# Fitting a helical minibinder to tRNA-splicing endonuclease

A phenylalanine, followed in the chain by two acidic residues, sits on a helix of our target, the tRNA-splicing endonuclease (endA) of Methanosarcina mazei.

Target sequence: MNLLKTQLKGDRVLAGKEAVAELYKTGYFGRPKDDGLELSLVEAAYLQSRGKLDIELEGKLLGFRAFFEQASLRQQNFELKYIVYKDLKERGYYVQPSAADFRVYPRGSHPGKSAAKIFVHVLSERQPLSVKLLQESVASAENVHKQFILAVVDEESDLTFYEIKSASPKGEMPEPFPAVKADATFLEDRVIAWDAEASGALYSRGFYGKMLDPERLQLSLVESLYLFSRGVIVVRDRKGKIFSFDEFVEKASEIEGSFLRKYSAYKALRDSGHVVKTGFKFGTHFRVYRKVESIEKIPHSEYLVNVIPEDYEFRLPVMSGAVRLANSVRKRMLFAVEKGEEVEYLDIGRVKM

The starting minibinder has 81 residues: SPEVQEEIQKLLKEIQDLAKRAQEMGDPRAARLVQFLARGIKLLLERLLETGDELLLELAKQWIKRLEQRVKQLEQQAEEG

Predicted structure:
């Protein structure tokens, strides 16, 4: 048998100069060195499984099982990385392993033709995903003009790929504060605006709330605080006393979990020219419209939005469910990350590799 | 109006001073709350400049007074802790 002989050393597999011609020049496996070819553990396992090389450790030939067990001890998440590497190779991609995970060439390209354009990070469905680390990873990829893809391995070793991008959604609504002032009352868990003319203008021109009857407008708490903060409505308690911001926020927070965080995203989306409505029917905080011209003919919303704190950890099955639902109704799924008074957006979508 | 503009600048200074007092307490949650409330009042004053609606001036004065009471309460709690 005329297989390439290689040596397992640390977290690498070393081959002689002949491997450069047989593996690197033909398939772009490994990294050429002055005295041969250096293979990552996933590349070596893949090539061994295809009968392309033999691997020795301290003079002993390792079968696939023995090598796989050695690689597992030498590299964190080796099993997950191997599953993803093998899948991408079988799909026809050129893949360069790195310390971070994989750099992948788009279809129709390879290392001799262009730079890798895709960064792939590997996780198990059981592992938490820090939003902070995710934002850092996405930013690093975007700073060098690379696409960021998360490869999630489920318990049956099936793969799901997500593209994750920073987003800056912009709406097309003009500044929609009608020149009106409405007297409103905080009742139970919502706010009622009483003035028929102002209520009609807020509803039909600003697309706030829902008409309770032809004369009265029912507002959500985030809608109410937004309008209240701009002096468009005056909000009173049942005794007629005008709320302060502090009092409103305090009462709203007792009623609605994460009220201030949800409000920060509501305000950011409205300020950037969107119409923003509850996403309850979709299991999200908001559904968001780029433009609405008429209450009589409301278009489909473009985004579903969930608001999360900056220290959030995704549970991947939950993230997957939200993304799948958004895709099934032809919307983009945005996660609005609250950072103090600022909001940053992640656009997460399922992609096929 | 020049008199309204002068009063708005005076109120903005008061808001800035209250936000600074909140930061000096060394409690990030209190500072963030006060900054959020102060920004809300600032936006109200900006709307006043755009519209001339005198109710907004009265609301801003009421909200600043409430904010000052809140800052004093937070300062007292910080001294006790």
């Amino acid at each position: 048998m005329n297989l390439l002989k290689t040596q397992l050393k640390g977290d690498r597999v070393l081959a002689g100069k002949e491997a450069v011609a047989e593996l690197y020049k033909t398939g772009y496996f490994g990294r050429p060195k002055d005295d041969g070819l250096e293979l990552s553990l996933v590349e070596a396992a893949y090539l061994q499984s295809r009968g392309k090389l033999d691997i020795e450790l301290e003079g002993k030939l390792l079968g696939f099982r023995a090598f796989f067990e050695q690689a597992s001890l030498r590299q964190q998440n080796f099993e997950l990385k191997y599953i993803v590497y093998k899948d991408l190779k079988e799909r026809g991609y050129y893949v360069q392993p790195s310390a971070a995970d994989f750099r992948v060439y788009p279809r129709g390209s390879h290392p001799g033709k262009s730079a890798a354009k895709i960064f792939v990070h590997v996780l198990s469905e059981r592992q938490p995903l820090s939003v902070k680390l995710l934002q850092e990873s996405v930013a690093s990829a975007e700073n060098v003009h690379k696409q960021f893809i998360l490869a999630v391995v489920d318990e049956e070793s099936d793969l799901t790929f997500y593209e994750i991008k920073s987003a800056s959604p912009k709406g097309e609504m003009p500044e929609p504060f009608p020149a009106v002032k409405a007297d409103a009352t905080f009742l139970e868990d919502r706010v009622i605006a009483w003035d028929a003319e102002a209520s009609g203008a807020l509803y039909s021109r600003g697309f706030y709330g829902k008409m309770l009857d032809p004369e009265r407008l029912q507002l959500s708490l985030v809608e109410s605080l937004y309008l209240f903060s701009r002096g468009v409505i005056v909000v009173r308690d049942r005794k007629g006393k005008i709320f302060s911001f502090d009092e409103f926020v305090e009462k709203a927070s007792e009623i609605e979990g994460s009220f201030l965080r949800k409000y920060s995203a509501y305000k950011a989306l409205r300020d950037s020219g969107h119409v923003v409505k509850t996403g309850f029917k979709f299991g999200t905080h908001f559904r968001v419209y780029r433009k609405v011209e008429s209450i009589e003919k409301i278009p489909h919303s473009e985004y579903l939005v969930n608001v999360i704190p900056e220290d959030y950890e995704f549970r991947l099955p939950v993230m997957s469910g939200a993304v799948r639902l958004a895709n099934s109704v032809r919307k983009r799924m945005l996660f609005a990350v609250e950072k103090g008074e600022e909001v940053e957006y992640l656009d997460i979508g399922r992609v096929k590799m | 109006s020049p008199e309204v503009q002068e009063e708005i600048q005076k109120l903005l200074k008061e808001i800035q001073d209250l936000a600074k007092r909140a930061q000096e307490m060394g409690d990030p949650r209190a500072a963030r709350l006060v900054q959020f409330l102060a920004r809300g009042i600032k936006l109200l004053l900006e709307r006043l400049l755009e519209t001339g609606d005198e109710l907004l001036l009265e609301l801003a004065k009421q909200w600043i007074k409430r904010l000052e009471q809140r800052v004093k309460q937070l300062e007292q709690q910080a001294e006790e802790g």

Every structure here, like every gain, loss or lack of change, is a computational estimate rather than a measurement. Each mutant is made from, and compared with, the template, meaning the best design so far. Residues belong to the binder unless marked as the target's.

## Helix 2 and its partners on helix 3

What does p.Gly40Ile + p.Leu43Tyr, both on helix 2, do for the starting design?

Prediction: Predicted binding is unchanged and remains poor. Neither the start nor this bulkier mutant has a reliable placement on the target, so there are no contacts to compare. The start remains the template.

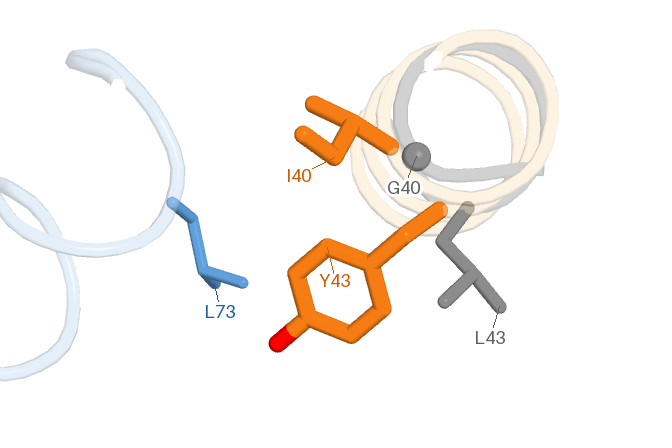
Close-up of p.Gly40Ile + p.Leu43Tyr near target Leu73, with the old binder laid onto the new pose, old side chains gray, new ones orange and the target blue. These views use one predicted model apiece and draw its polar contacts as dashes; a bond that most other predictions lack is treated as absent in the text.

How does p.Gly40Val + p.Trp63Phe, which also alters helix 3, compare?

Prediction: By the model, it is just as unlikely to bind. A branched side chain at 40 and a smaller ring at 63 still leave the docking uncertain, and neither is kept.

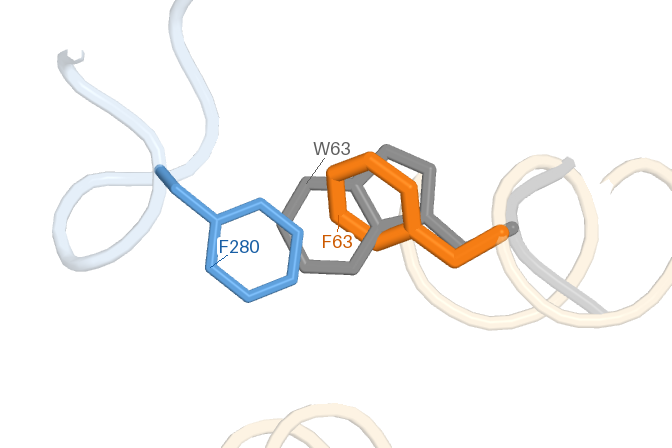
The p.Trp63Phe mutation near target Phe280, with the old binder superimposed on the new pose.

What follows from p.Gln35Lys + p.Ile41Phe + p.Arg66Gln?

Prediction: The set is computed to be neutral, leaving the design equally poor. Moving a positive charge from helix 3 to helix 2 and adding a ring yields no convincing complex. The template stays.

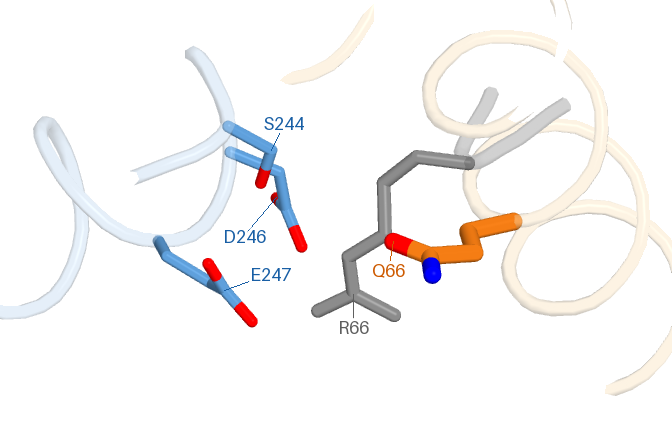
The p.Arg66Gln mutation beside target Ser244, Asp246 and Glu247.

What is the effect of p.Gly40Ala + p.Leu44Phe + p.Trp63Phe?

Prediction: Predicted binding is improved, and this mutant becomes the template. A definite interface appears, with Ala40, Phe44 and Phe63 gathered around target Phe245. Phe44 also meets target Gly231 and forms a backbone-to-backbone hydrogen bond with target Ser229, while Phe63 lies against target Phe228 and Ser244. Enclosing an aromatic ring in nonpolar side chains plausibly anchors both helices, though no single mutation can take the credit.

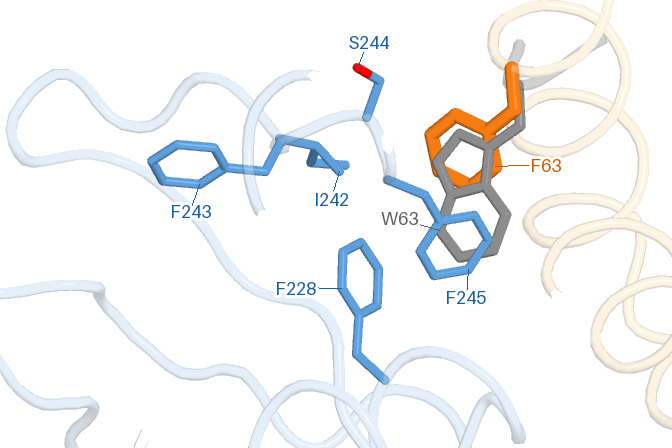
The p.Trp63Phe mutation among target Phe228, Ser244 and Phe245.

## The surroundings of target Phe245

How does the template respond to p.Leu37Val + p.Arg47Phe + p.Arg66Lys?

Prediction: The mutant is less likely to bind, by the model, and is set aside. In the template, Leu37 on helix 2 rests against target Phe245 and Asp246. Arg47 touches target Arg230 and hydrogen-bonds to the backbone of target Pro178, and Arg66 forms a salt bridge with target Asp246. The mutant has no dependable placement. Shorter reach at 37 or 66, or losing the hydrogen-bond donor at 47, could each be responsible.

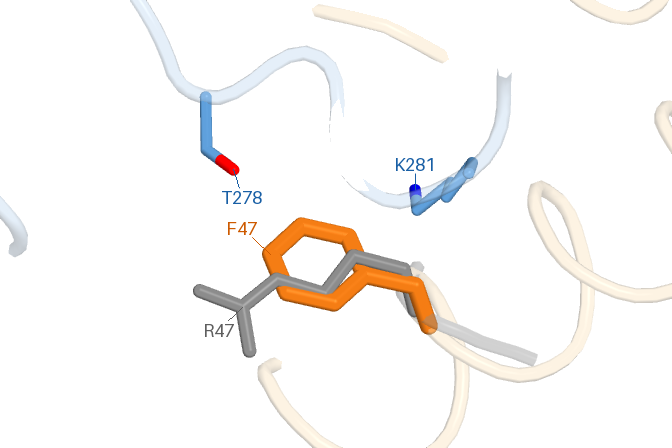
The p.Arg47Phe mutation near target Thr278 and Lys281, with the old binder overlaid on the new pose.

What happens with p.Phe44Asn + p.Phe63Val?

Prediction: The pair is computed to be unfavorable, so the template stands. The rings that flank target Phe245 give way to a small polar amide and a short branched side chain, and the docking becomes uncertain. Lost nonpolar coverage is a likely cause, although the positions cannot be separated.

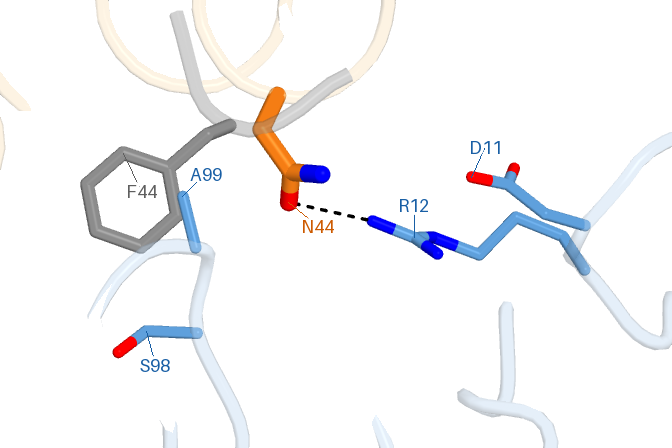
The p.Phe44Asn mutation near target Asp11, Arg12, Ser98 and Ala99, with the old binder overlaid on the new pose.

Where does p.Ala40Asn + p.Leu43Trp + p.Phe63Met lead?

Prediction: Predicted binding is greatly improved, and all three mutations carry forward. Asn40 keeps the contact with target Phe245 and adds hydrogen bonds to target Ser229 and Tyr263. Where Leu43 only grazes target Ser229 and Lys267, the larger Trp43 lies against target Tyr263 and Lys267. Flexible Met63 still covers target Ser244 and Phe245, Leu59 picks up target Phe228, and Arg66 now hydrogen-bonds to target Ser244. The broader grip of helix 2 may explain the gain, but these mutations are not tested separately.

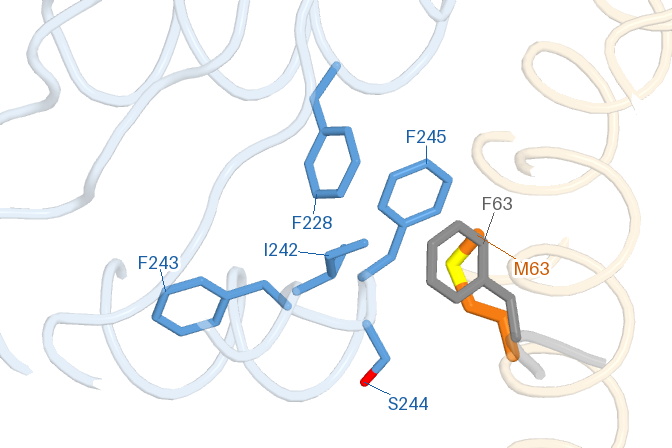
The p.Phe63Met mutation beside target Phe228, Ser244 and Phe245.

What should we expect from p.Asn40Ile + p.Trp43Glu + p.Leu55Phe?

Prediction: By the model, this mutant is far more likely to bind, and it becomes the template. Ile40 trades hydrogen bonds for nonpolar packing against target Leu225, keeping target Phe245. Glu43 replaces ring packing with salt bridges to target Arg230 and Lys267, despite the nearby negative charge of target Asp271. On helix 3, Phe55 reaches target Ile242, whereas Leu55 has no lasting partner.

Elsewhere, Arg32, Leu37 and Asp53 gain contacts with target Leu260, Val249 and Lys181, respectively, while Phe44 loses its backbone hydrogen bond. A nonpolar center with complementary charges at its rim probably suits this site. Context seems to matter, since Ile40 paired with Tyr43 does nothing for the starting design.

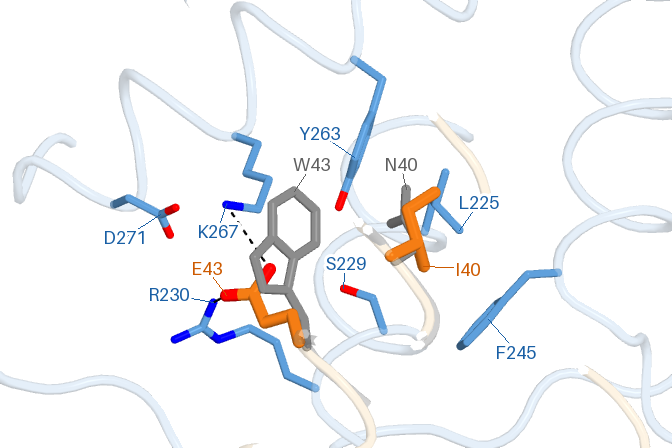
The p.Asn40Ile + p.Trp43Glu mutations among target Leu225, Arg230, Phe245, Lys267 and Asp271.

## Position 63 and the periphery

Does p.Leu33Ile + p.Met63Phe alter the picture?

Prediction: Predicted binding is essentially unchanged, and the template is retained. Position 33 on helix 2 only brushes target Leu260 with either side chain. Phe63 touches target Ser244 and Phe245 as methionine does, but misses target Phe228, which Met63 reaches in this template. Phe44 regains its backbone hydrogen bond without evident benefit.

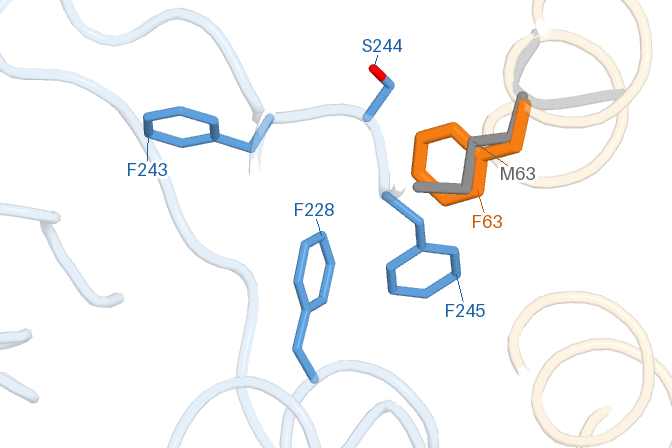
The p.Met63Phe mutation with target Phe228, Phe243, Ser244 and Phe245.

And p.Arg39Met + p.Met63Phe?

Prediction: This pair is computed to be about neutral and is not adopted. On helix 2, Arg39 leans on target Glu341, whereas Met39 merely skims target Tyr263 and Lys267. Phe63 keeps methionine's partners. Glu43 loses its salt bridge to target Lys267 while Phe44 recovers its hydrogen bond to target Ser229, so small changes may cancel.

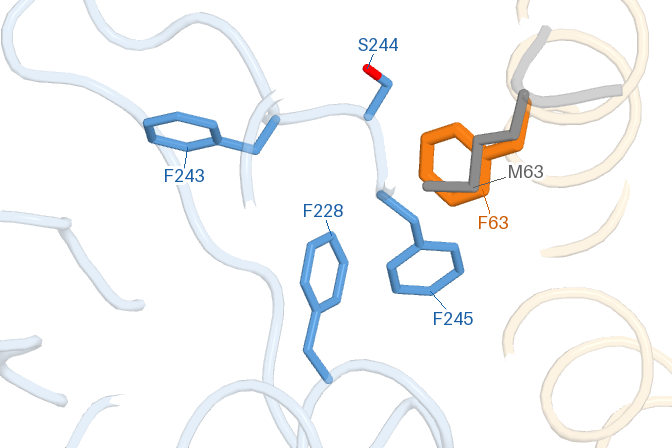
Target Phe228, Phe243, Ser244 and Phe245 around the p.Met63Phe mutation.

What comes of p.Arg29Met + p.Leu49Met + p.Gln73Arg?

Prediction: The model finds it about as likely to bind as the template, which stays. Positions 29 and 49 on helix 2 and 73 on helix 3 make no persistent target contact before or after, which probably explains the tolerance.

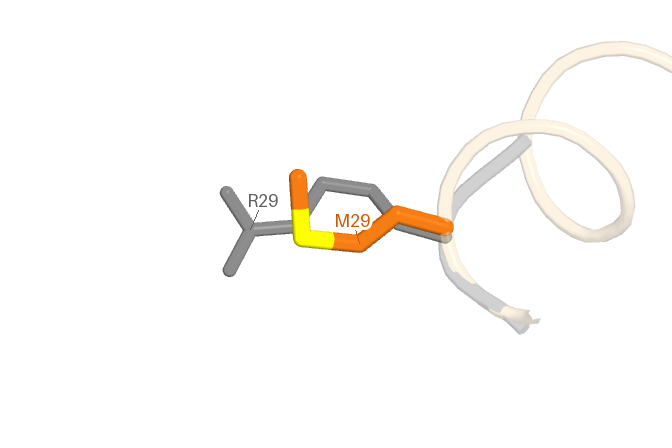
The p.Arg29Met mutation, with no target residue near enough to draw.

How does p.Met63Phe + p.Gln73Arg fare?

Prediction: Predicted binding is slightly improved, and both mutations enter the template. Phe63 meets target Phe228, Ser244 and Phe245 just as Met63 does, and Arg73 has no steady partner. Phe55 gains contact with target Lys181, but it does so in the preceding neutral mutant too. The contacts do not explain this small gain, and each mutation also occurs in neutral company.

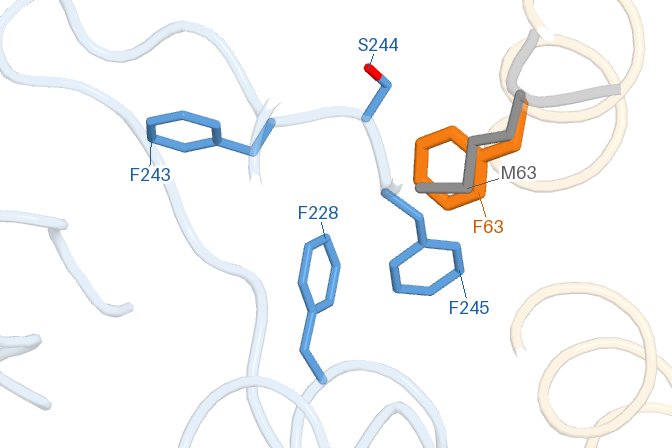
The p.Met63Phe mutation next to target Phe228, Phe243, Ser244 and Phe245.

## Beside target Ile242 and Val249

What does p.Arg39Tyr + p.Leu59Phe do?

Prediction: It is computed to be strongly unfavorable and is dropped. Tyr39 lies on target Lys267, giving up arginine's contact with target Glu341. On helix 3, Leu59 touches only target Ile242, while Phe59 also reaches target Phe228, Phe243, Ser244 and Phe245. Meanwhile Phe55 loses target Lys181 and Phe63 loses target Ser244. The new ring may crowd its neighbors, or the change at 39 may hurt, though methionine there is tolerated. Wider contact need not mean a better fit.

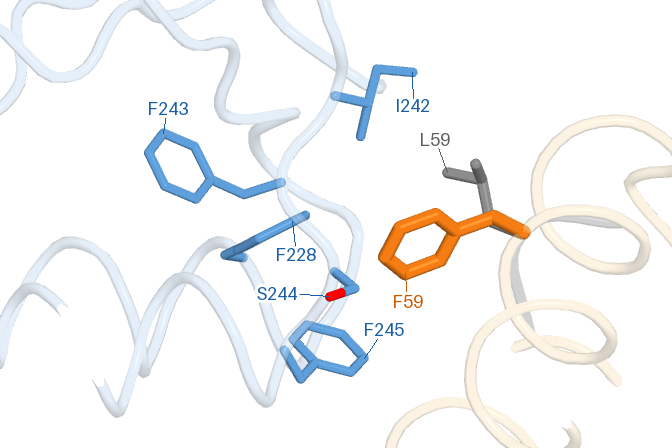
The p.Leu59Phe mutation among target Phe228, Ile242, Phe243, Ser244 and Phe245.

What is the effect of p.Leu37Tyr alone?

Prediction: Predicted binding is sharply reduced, so leucine stays. Leu37 nestles against target Phe245, Asp246 and Val249, but with tyrosine the binder has no trustworthy placement. Here the effect belongs to one position. Its space probably cannot accommodate a long ring with a polar tip, and the earlier unfavorable mutant containing Val37 is consistent with a need for leucine's shape.

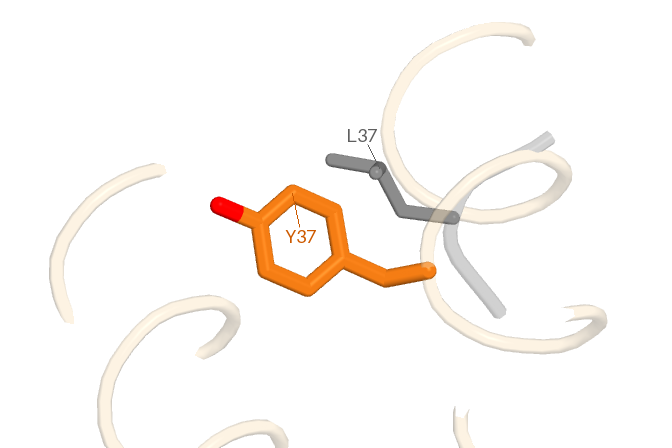
The p.Leu37Tyr mutation, with the old binder laid onto the new pose and no target residue close enough to show.

## The whole interface

The best design overall is p.Gly40Ile + p.Leu43Glu + p.Leu44Phe + p.Leu55Phe + p.Trp63Phe + p.Gln73Arg. By the model, it is far more likely to bind than the start, and its interface is confidently predicted.

Final sequence: SPEVQEEIQKLLKEIQDLAKRAQEMGDPRAARLVQFLARIIKEFLERLLETGDEFLLELAKQFIKRLEQRVKRLEQQAEEG

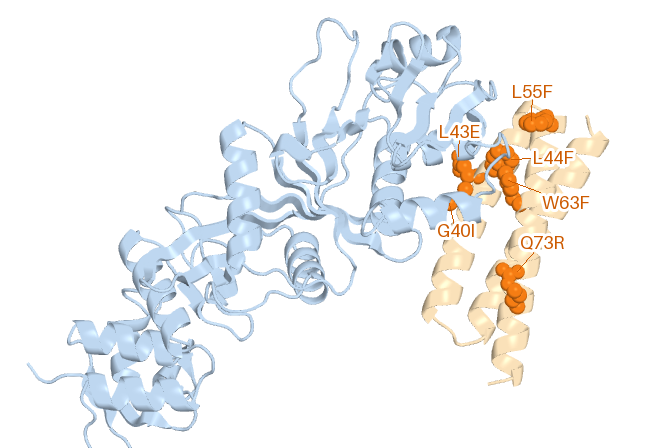
The final complex, with the target pale blue, the binder pale orange and side chains that differ from the start as orange spheres.

The predictions favor a nonpolar collar around target Phe245: aliphatic Leu37, Ile40 and Ile41, aromatic Phe44, and phenylalanine or methionine at 63. Phe36 extends this surface toward target Leu225 and Tyr263, while Phe55 and Leu59 cover target Ile242.

At the rim they favor complementary charges: Glu43 for target Arg230 and Lys267, Asp53 for target Lys181, Arg66 for target Asp246 and Glu247, and Arg70 for target Asp246. Positions 29, 33, 49 and 73 appear tolerant.

They argue most directly against tyrosine at 37. With less certainty, because the mutations come in groups, they also discourage shrinking 44 and 63 together, replacing the arginines at 47 and 66, and pairing aromatic rings at 39 and 59.